Antibody edits at a loop-rich site on a RidA family protein

This site on a RidA family protein from Acetobacteraceae poses a mixed chemical problem. It is mostly loop, with exposed backbone, small hydrophobic patches and charges of both signs, so an antibody Fv has to cover nonpolar surface without stranding polar groups. All structures and binding outcomes here are computed, and none has been measured.

Target: MMPRALCPSGLSVPVGPYSHAVLAGGLIHVSGLLSLDGDGRLVGAGDAVAQARHIFGLLERILAGSGSDLRHVVKLTFFLTDLRDRFALNQVRSEIFDEWRPASTLVQVAGLIGDGTLMEIEAIATLAESPVS

Starting Fv: VH: QVQLLQSGAELVRPGASVTLSCKASGYDSDIGIIHWVKQTPVRGLDWIGAFNALLGEQASNQKVKGRAILTADKSSSTAYMELRSLTSEDSAVYYCTRNDGDYGLYVWGTGTTVTVSS VL: DVLMTQTPLSLPVSLGGQASISCRSSQSLLNDDGEDNLEWYLQKPGQSPKLLIYKASNRASGVPDRFSGSGSGTDFTLKISRVETEDLGVYYCFQSLQLPFTFGGGTKLEIK

Numbering is sequential along each chain. Each round makes an edit to the baseline, the best design so far.

1. Changing light-chain aspartate 32 to valine decreases predicted affinity. This CDR-L1 aspartate forms a salt bridge with target Arg4 and hydrogen bonds with the backbone of target Cys7. Valine only rests against target Leu6. Light-chain Asn31 picks up a hydrogen bond to Cys7, apparently too little to compensate.

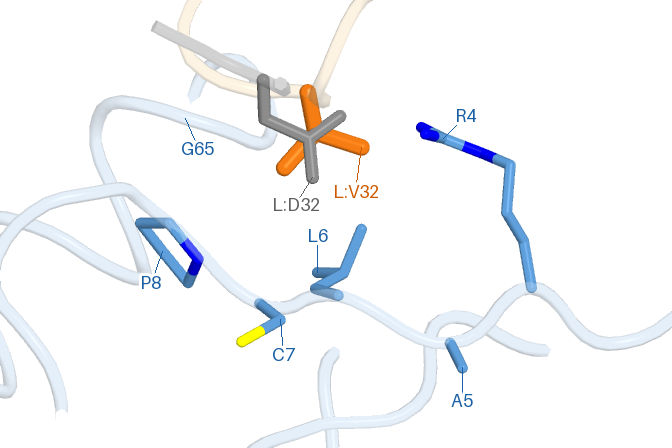
Light-chain aspartate 32 to valine, with the old side chain gray, the new one orange and target residues, including Arg4, Leu6 and Cys7, blue. The close-ups each come from a single predicted structure, whose polar contacts are dashed; only those that persist from model to model count as bonds in the text.

2. With heavy-chain leucine 55 changed to proline, modelled affinity is far lower than the baseline's. This CDR-H2 leucine lies against target Leu36 and Ile113. The proline variant cannot be placed reliably, so any explanation is tentative: proline may distort the loop as well as remove hydrophobic contact.

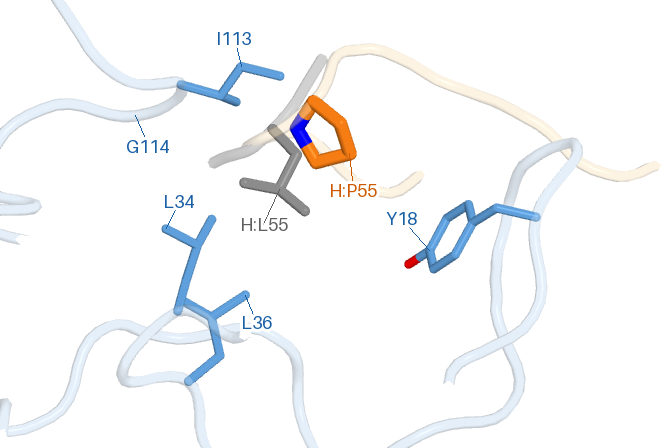
Heavy-chain leucine 55 to proline, with target Leu34, Leu36 and Ile113.

3. The light-chain aspartate 32 to phenylalanine variant is a weaker predicted binder than the baseline. The ring reaches target Leu6 and Gly65, but the Arg4 salt bridge and Cys7 hydrogen bonds disappear. Together with valine, this suggests that nonpolar contact cannot replace the carboxylate here.

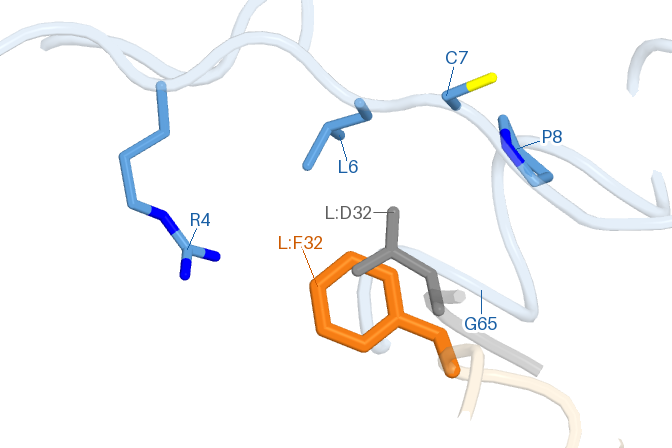
Light-chain aspartate 32 to phenylalanine, with target Arg4, Leu6, Cys7 and Gly65.

4. After heavy-chain phenylalanine 51 to tyrosine, computed binding is about the same. Either ring at this CDR-H2 position only grazes target Val15, and the added hydroxyl finds no target partner. The baseline keeps phenylalanine.

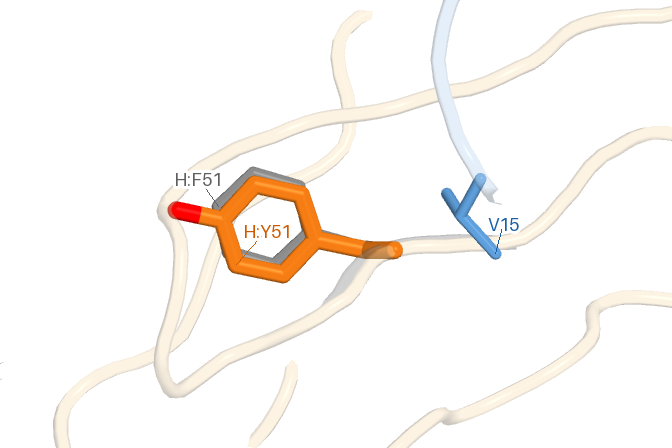
Heavy-chain phenylalanine 51 to tyrosine, with target Val15.

5. Light-chain leucine 97 to glutamate seems to hurt predicted binding. The CDR-L3 leucine touches target Cys7, while glutamate makes no lasting target contact. Light-chain Asn31 and Asp32 also lose contacts with Cys7, so the new charge may be unsettling neighboring CDR-L1.

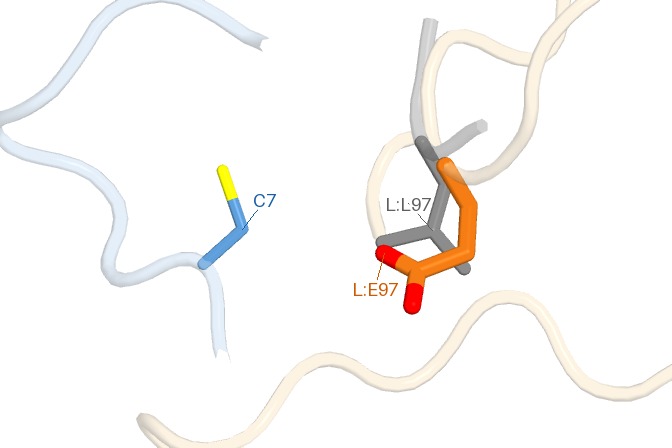
Light-chain leucine 97 to glutamate, with target Cys7.

6. Against the baseline, heavy-chain asparagine 99 to tyrosine likely ties on predicted binding. Both residues at this CDR-H3 position merely brush target Gly38 and Asp39. Heavy-chain Tyr106 gains a hydrogen bond to Asp39 as heavy-chain Gly101 loses one, possibly an even trade. Asparagine stays.

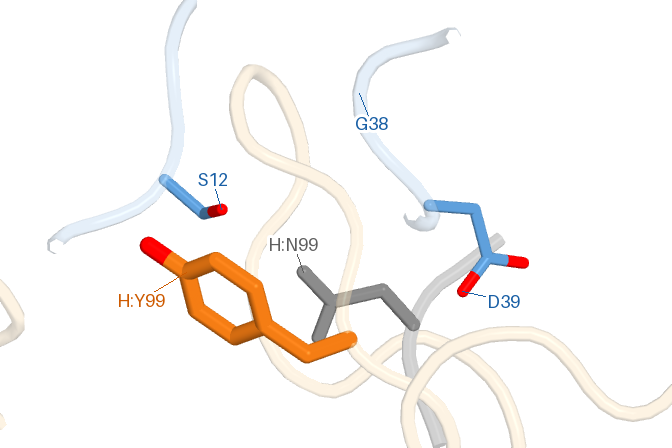
Heavy-chain asparagine 99 to tyrosine, with target Ser12, Gly38 and Asp39.

7. Changing light-chain aspartate 33 to histidine increases predicted affinity. The CDR-L1 aspartate engages only target Ser9. Histidine keeps those hydrogen bonds, adds one to the backbone of target Arg61, and lies against target Pro8, Arg61 and Gly65. A polar ring seems well suited to spanning loop and helix. Heavy-chain Glu57 also gains contact with target Ile113. This becomes the baseline.

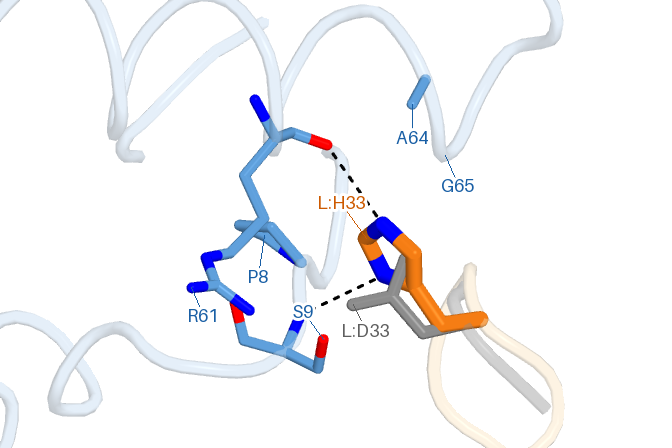
Light-chain aspartate 33 to histidine, with target Pro8, Ser9, Arg61 and Gly65.

8. With heavy-chain glycine 101 changed to alanine, modelled affinity is higher. The CDR-H3 glycine's backbone hydrogen bond to target Asp39 gives way to one with the backbone of target Gly38, and alanine nestles against target Gly10, Leu11 and Gly38. The methyl probably fills a small gap and may steady the loop. Heavy-chain Tyr106 now hydrogen bonds to Asp39, while the Glu57 contact from round 7 and a light-chain His33 hydrogen bond to Ser9 are lost. Alanine is carried forward.

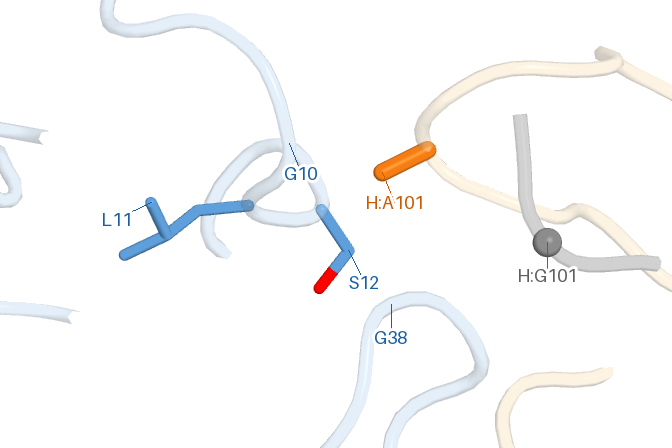
Heavy-chain glycine 101 to alanine, with the old binder laid onto the new pose and target Gly10, Leu11 and Gly38.

9. The heavy-chain aspartate 30 to glutamate variant is much like the baseline in predicted binding. Both acids sit against target Arg41 from CDR-H1. Glutamate adds a backbone hydrogen bond to that arginine without evident benefit, so aspartate stays.

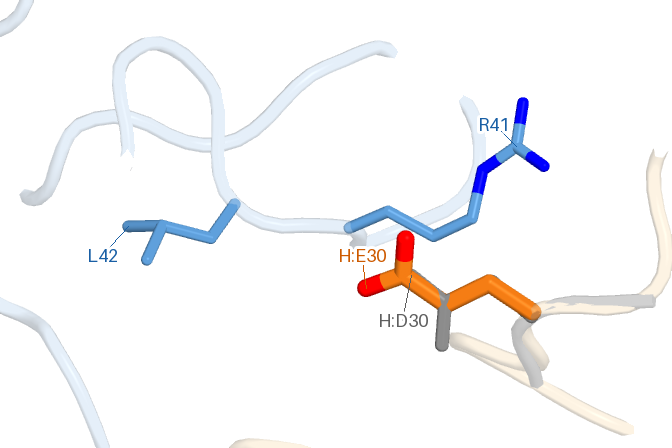
Heavy-chain aspartate 30 to glutamate, with target Arg41 and Leu42.

10. After heavy-chain asparagine 99 to leucine, computed binding is essentially unchanged. Leucine skims target Gly38 and Asp39 just as asparagine does, probably burying too little surface to matter. It is not kept.

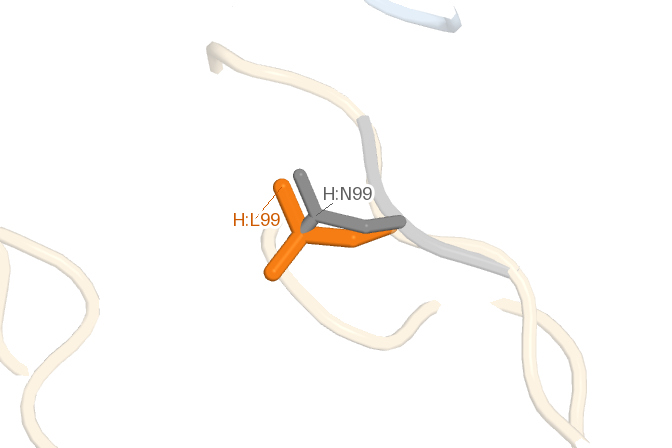
Heavy-chain asparagine 99 to leucine, with no target residue close enough to draw.

11. Light-chain leucine 97 to glycine seems neutral for predicted binding. Contact with target Cys7 fades to a light touch on Cys7 and Val13. Leucine stays, but it looks dispensable, which suggests that the cost in round 5 comes from introducing glutamate rather than from losing leucine.

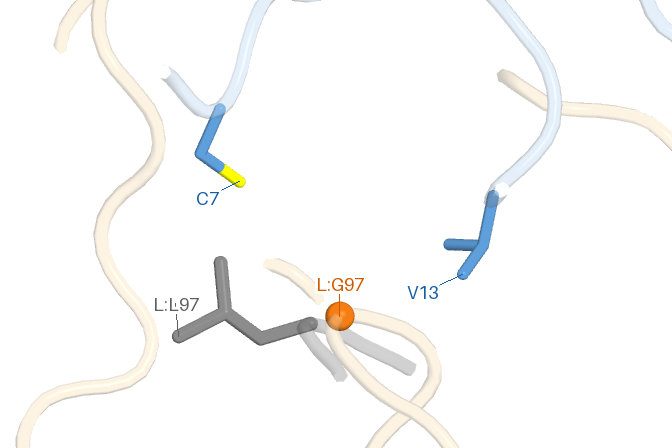
Light-chain leucine 97 to glycine, with target Cys7 and Val13.

12. Against the baseline, heavy-chain asparagine 52 to histidine likely wins on predicted binding. The CDR-H2 asparagine touches target Val15, and histidine covers both Val15 and Gly40. A flat ring may fit well over glycine, which has no side chain to obstruct it. The gain comes even though heavy-chain Leu54 and Leu55 lose contact with target Leu36. Histidine joins the baseline.

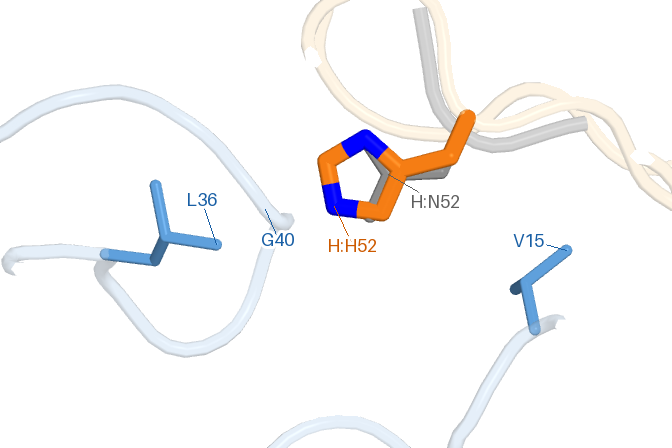
Heavy-chain asparagine 52 to histidine, with target Val15, Leu36 and Gly40.

13. Changing heavy-chain asparagine 99 to histidine does not appreciably alter predicted affinity. Contact with target Gly38 and Asp39 remains marginal, and heavy-chain Asp30 slips off target Arg41 at no clear cost. The baseline stands.

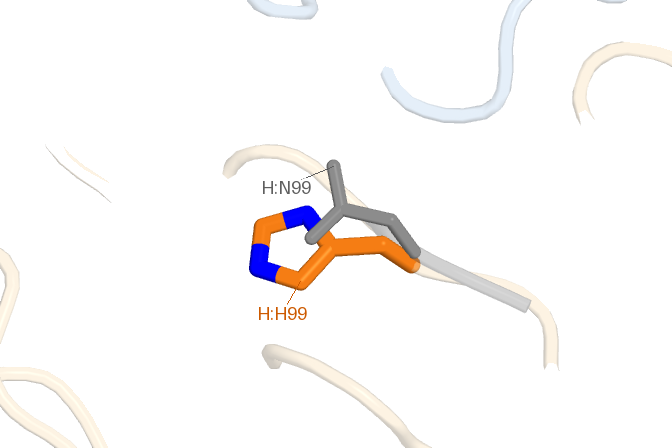
Heavy-chain asparagine 99 to histidine, with no target residue close enough to draw.

14. With heavy-chain aspartate 102 changed to glutamate, modelled affinity is about the same. The CDR-H3 aspartate hardly reaches target Gly10, and the longer acid finds no consistent partner. Aspartate is retained.

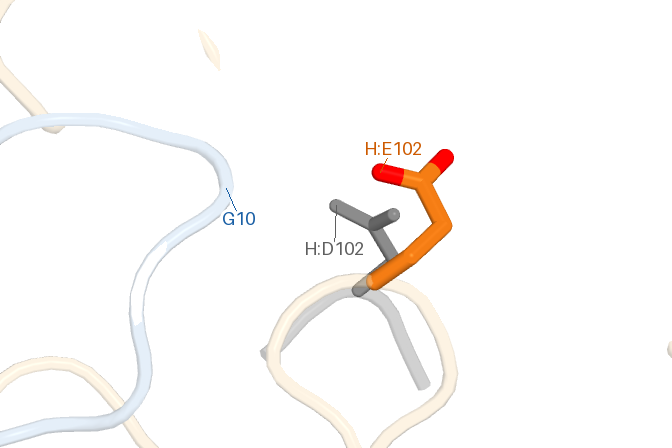
Heavy-chain aspartate 102 to glutamate, with target Gly10.

15. The heavy-chain aspartate 102 to serine variant is about level with the baseline in predicted binding. Serine also loses the faint contact with target Gly10, and is not adopted. Neither length nor charge appears important here.

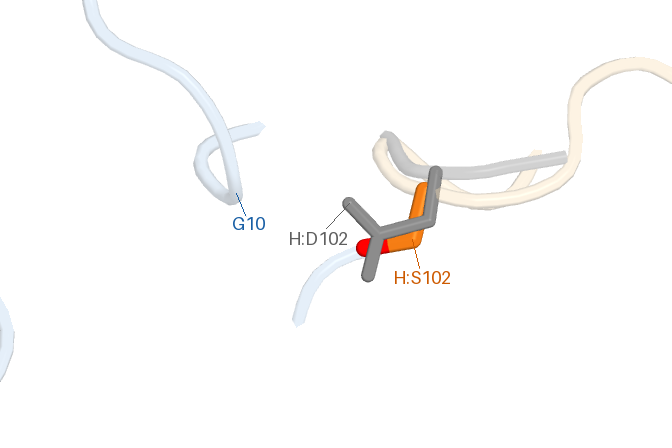
Heavy-chain aspartate 102 to serine, with target Gly10.

16. After heavy-chain isoleucine 33 to phenylalanine, computed binding is much weaker. The CDR-H1 isoleucine fits against target Val15, Asp39 and Gly40. Phenylalanine keeps the backbone hydrogen bond to Asp39, but rests on target Ser12 and Val15 instead, and heavy-chain His52 loses Val15. The ring is probably too bulky for this spot. Heavy-chain Leu54 and Leu55 regain target Leu36 without making up the loss.

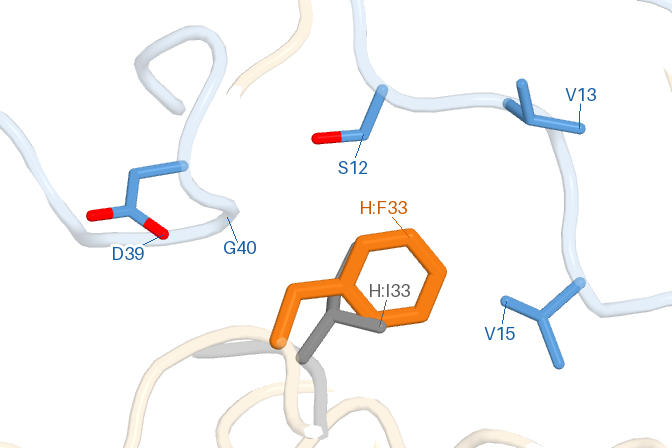
Heavy-chain isoleucine 33 to phenylalanine, with target Ser12, Val15, Asp39 and Gly40.

17. Heavy-chain asparagine 99 to phenylalanine seems neutral for predicted binding. The ring adds a glancing contact with target Ser12 to those with Gly38 and Asp39. Like the other substitutions here, it probably sits too far out to contribute, and asparagine stays.

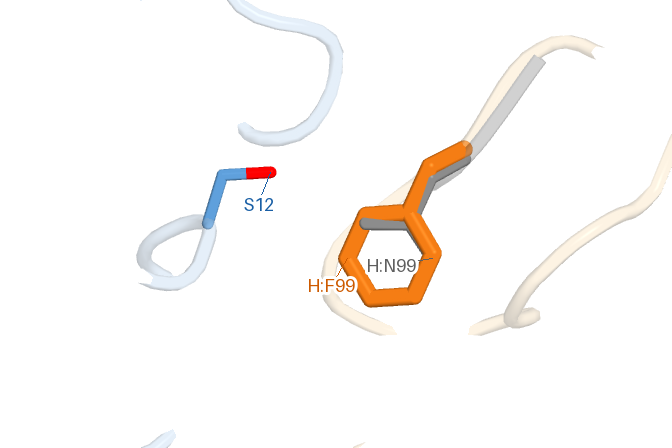
Heavy-chain asparagine 99 to phenylalanine, with target Ser12.

The best design is the baseline from round 12, carrying light-chain His33 and heavy-chain Ala101 and His52. Its interface is modelled with confidence, and its predicted binding is far better than the starting Fv's.

Final Fv: VH: QVQLLQSGAELVRPGASVTLSCKASGYDSDIGIIHWVKQTPVRGLDWIGAFHALLGEQASNQKVKGRAILTADKSSSTAYMELRSLTSEDSAVYYCTRNDADYGLYVWGTGTTVTVSS VL: DVLMTQTPLSLPVSLGGQASISCRSSQSLLNDHGEDNLEWYLQKPGQSPKLLIYKASNRASGVPDRFSGSGSGTDFTLKISRVETEDLGVYYCFQSLQLPFTFGGGTKLEIK

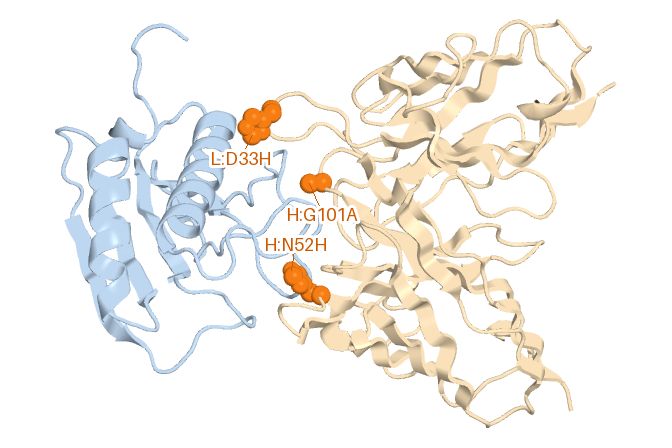
The final complex, with the target pale blue, the binder pale orange and side chains that differ from the start as orange spheres.

So what does this target want? On the light chain, the predictions favor aspartate at 32, pairing with target Arg4 and the Cys7 backbone, and histidine at 33, spanning target Ser9 and the helix at Arg61 and Gly65. On the heavy chain, they favor isoleucine at 33 and histidine at 52 over target Val15 and Gly40, a small alanine at 101 against target Gly10, Leu11 and Gly38, and keeping leucine at 55 beside target Ile113.

The final model also pairs heavy-chain Asp28 with target Arg41 and heavy-chain Arg98 with target Asp39, and sets light-chain Leu99 and Phe101 against target Val13, though no edit tests these. Heavy-chain 30, 51, 99 and 102 tolerate the substitutions tried but gain nothing. The predictions disfavor hydrophobic replacements at light-chain 32, glutamate at light-chain 97 and, most strongly, proline at heavy-chain 55 and phenylalanine at heavy-chain 33.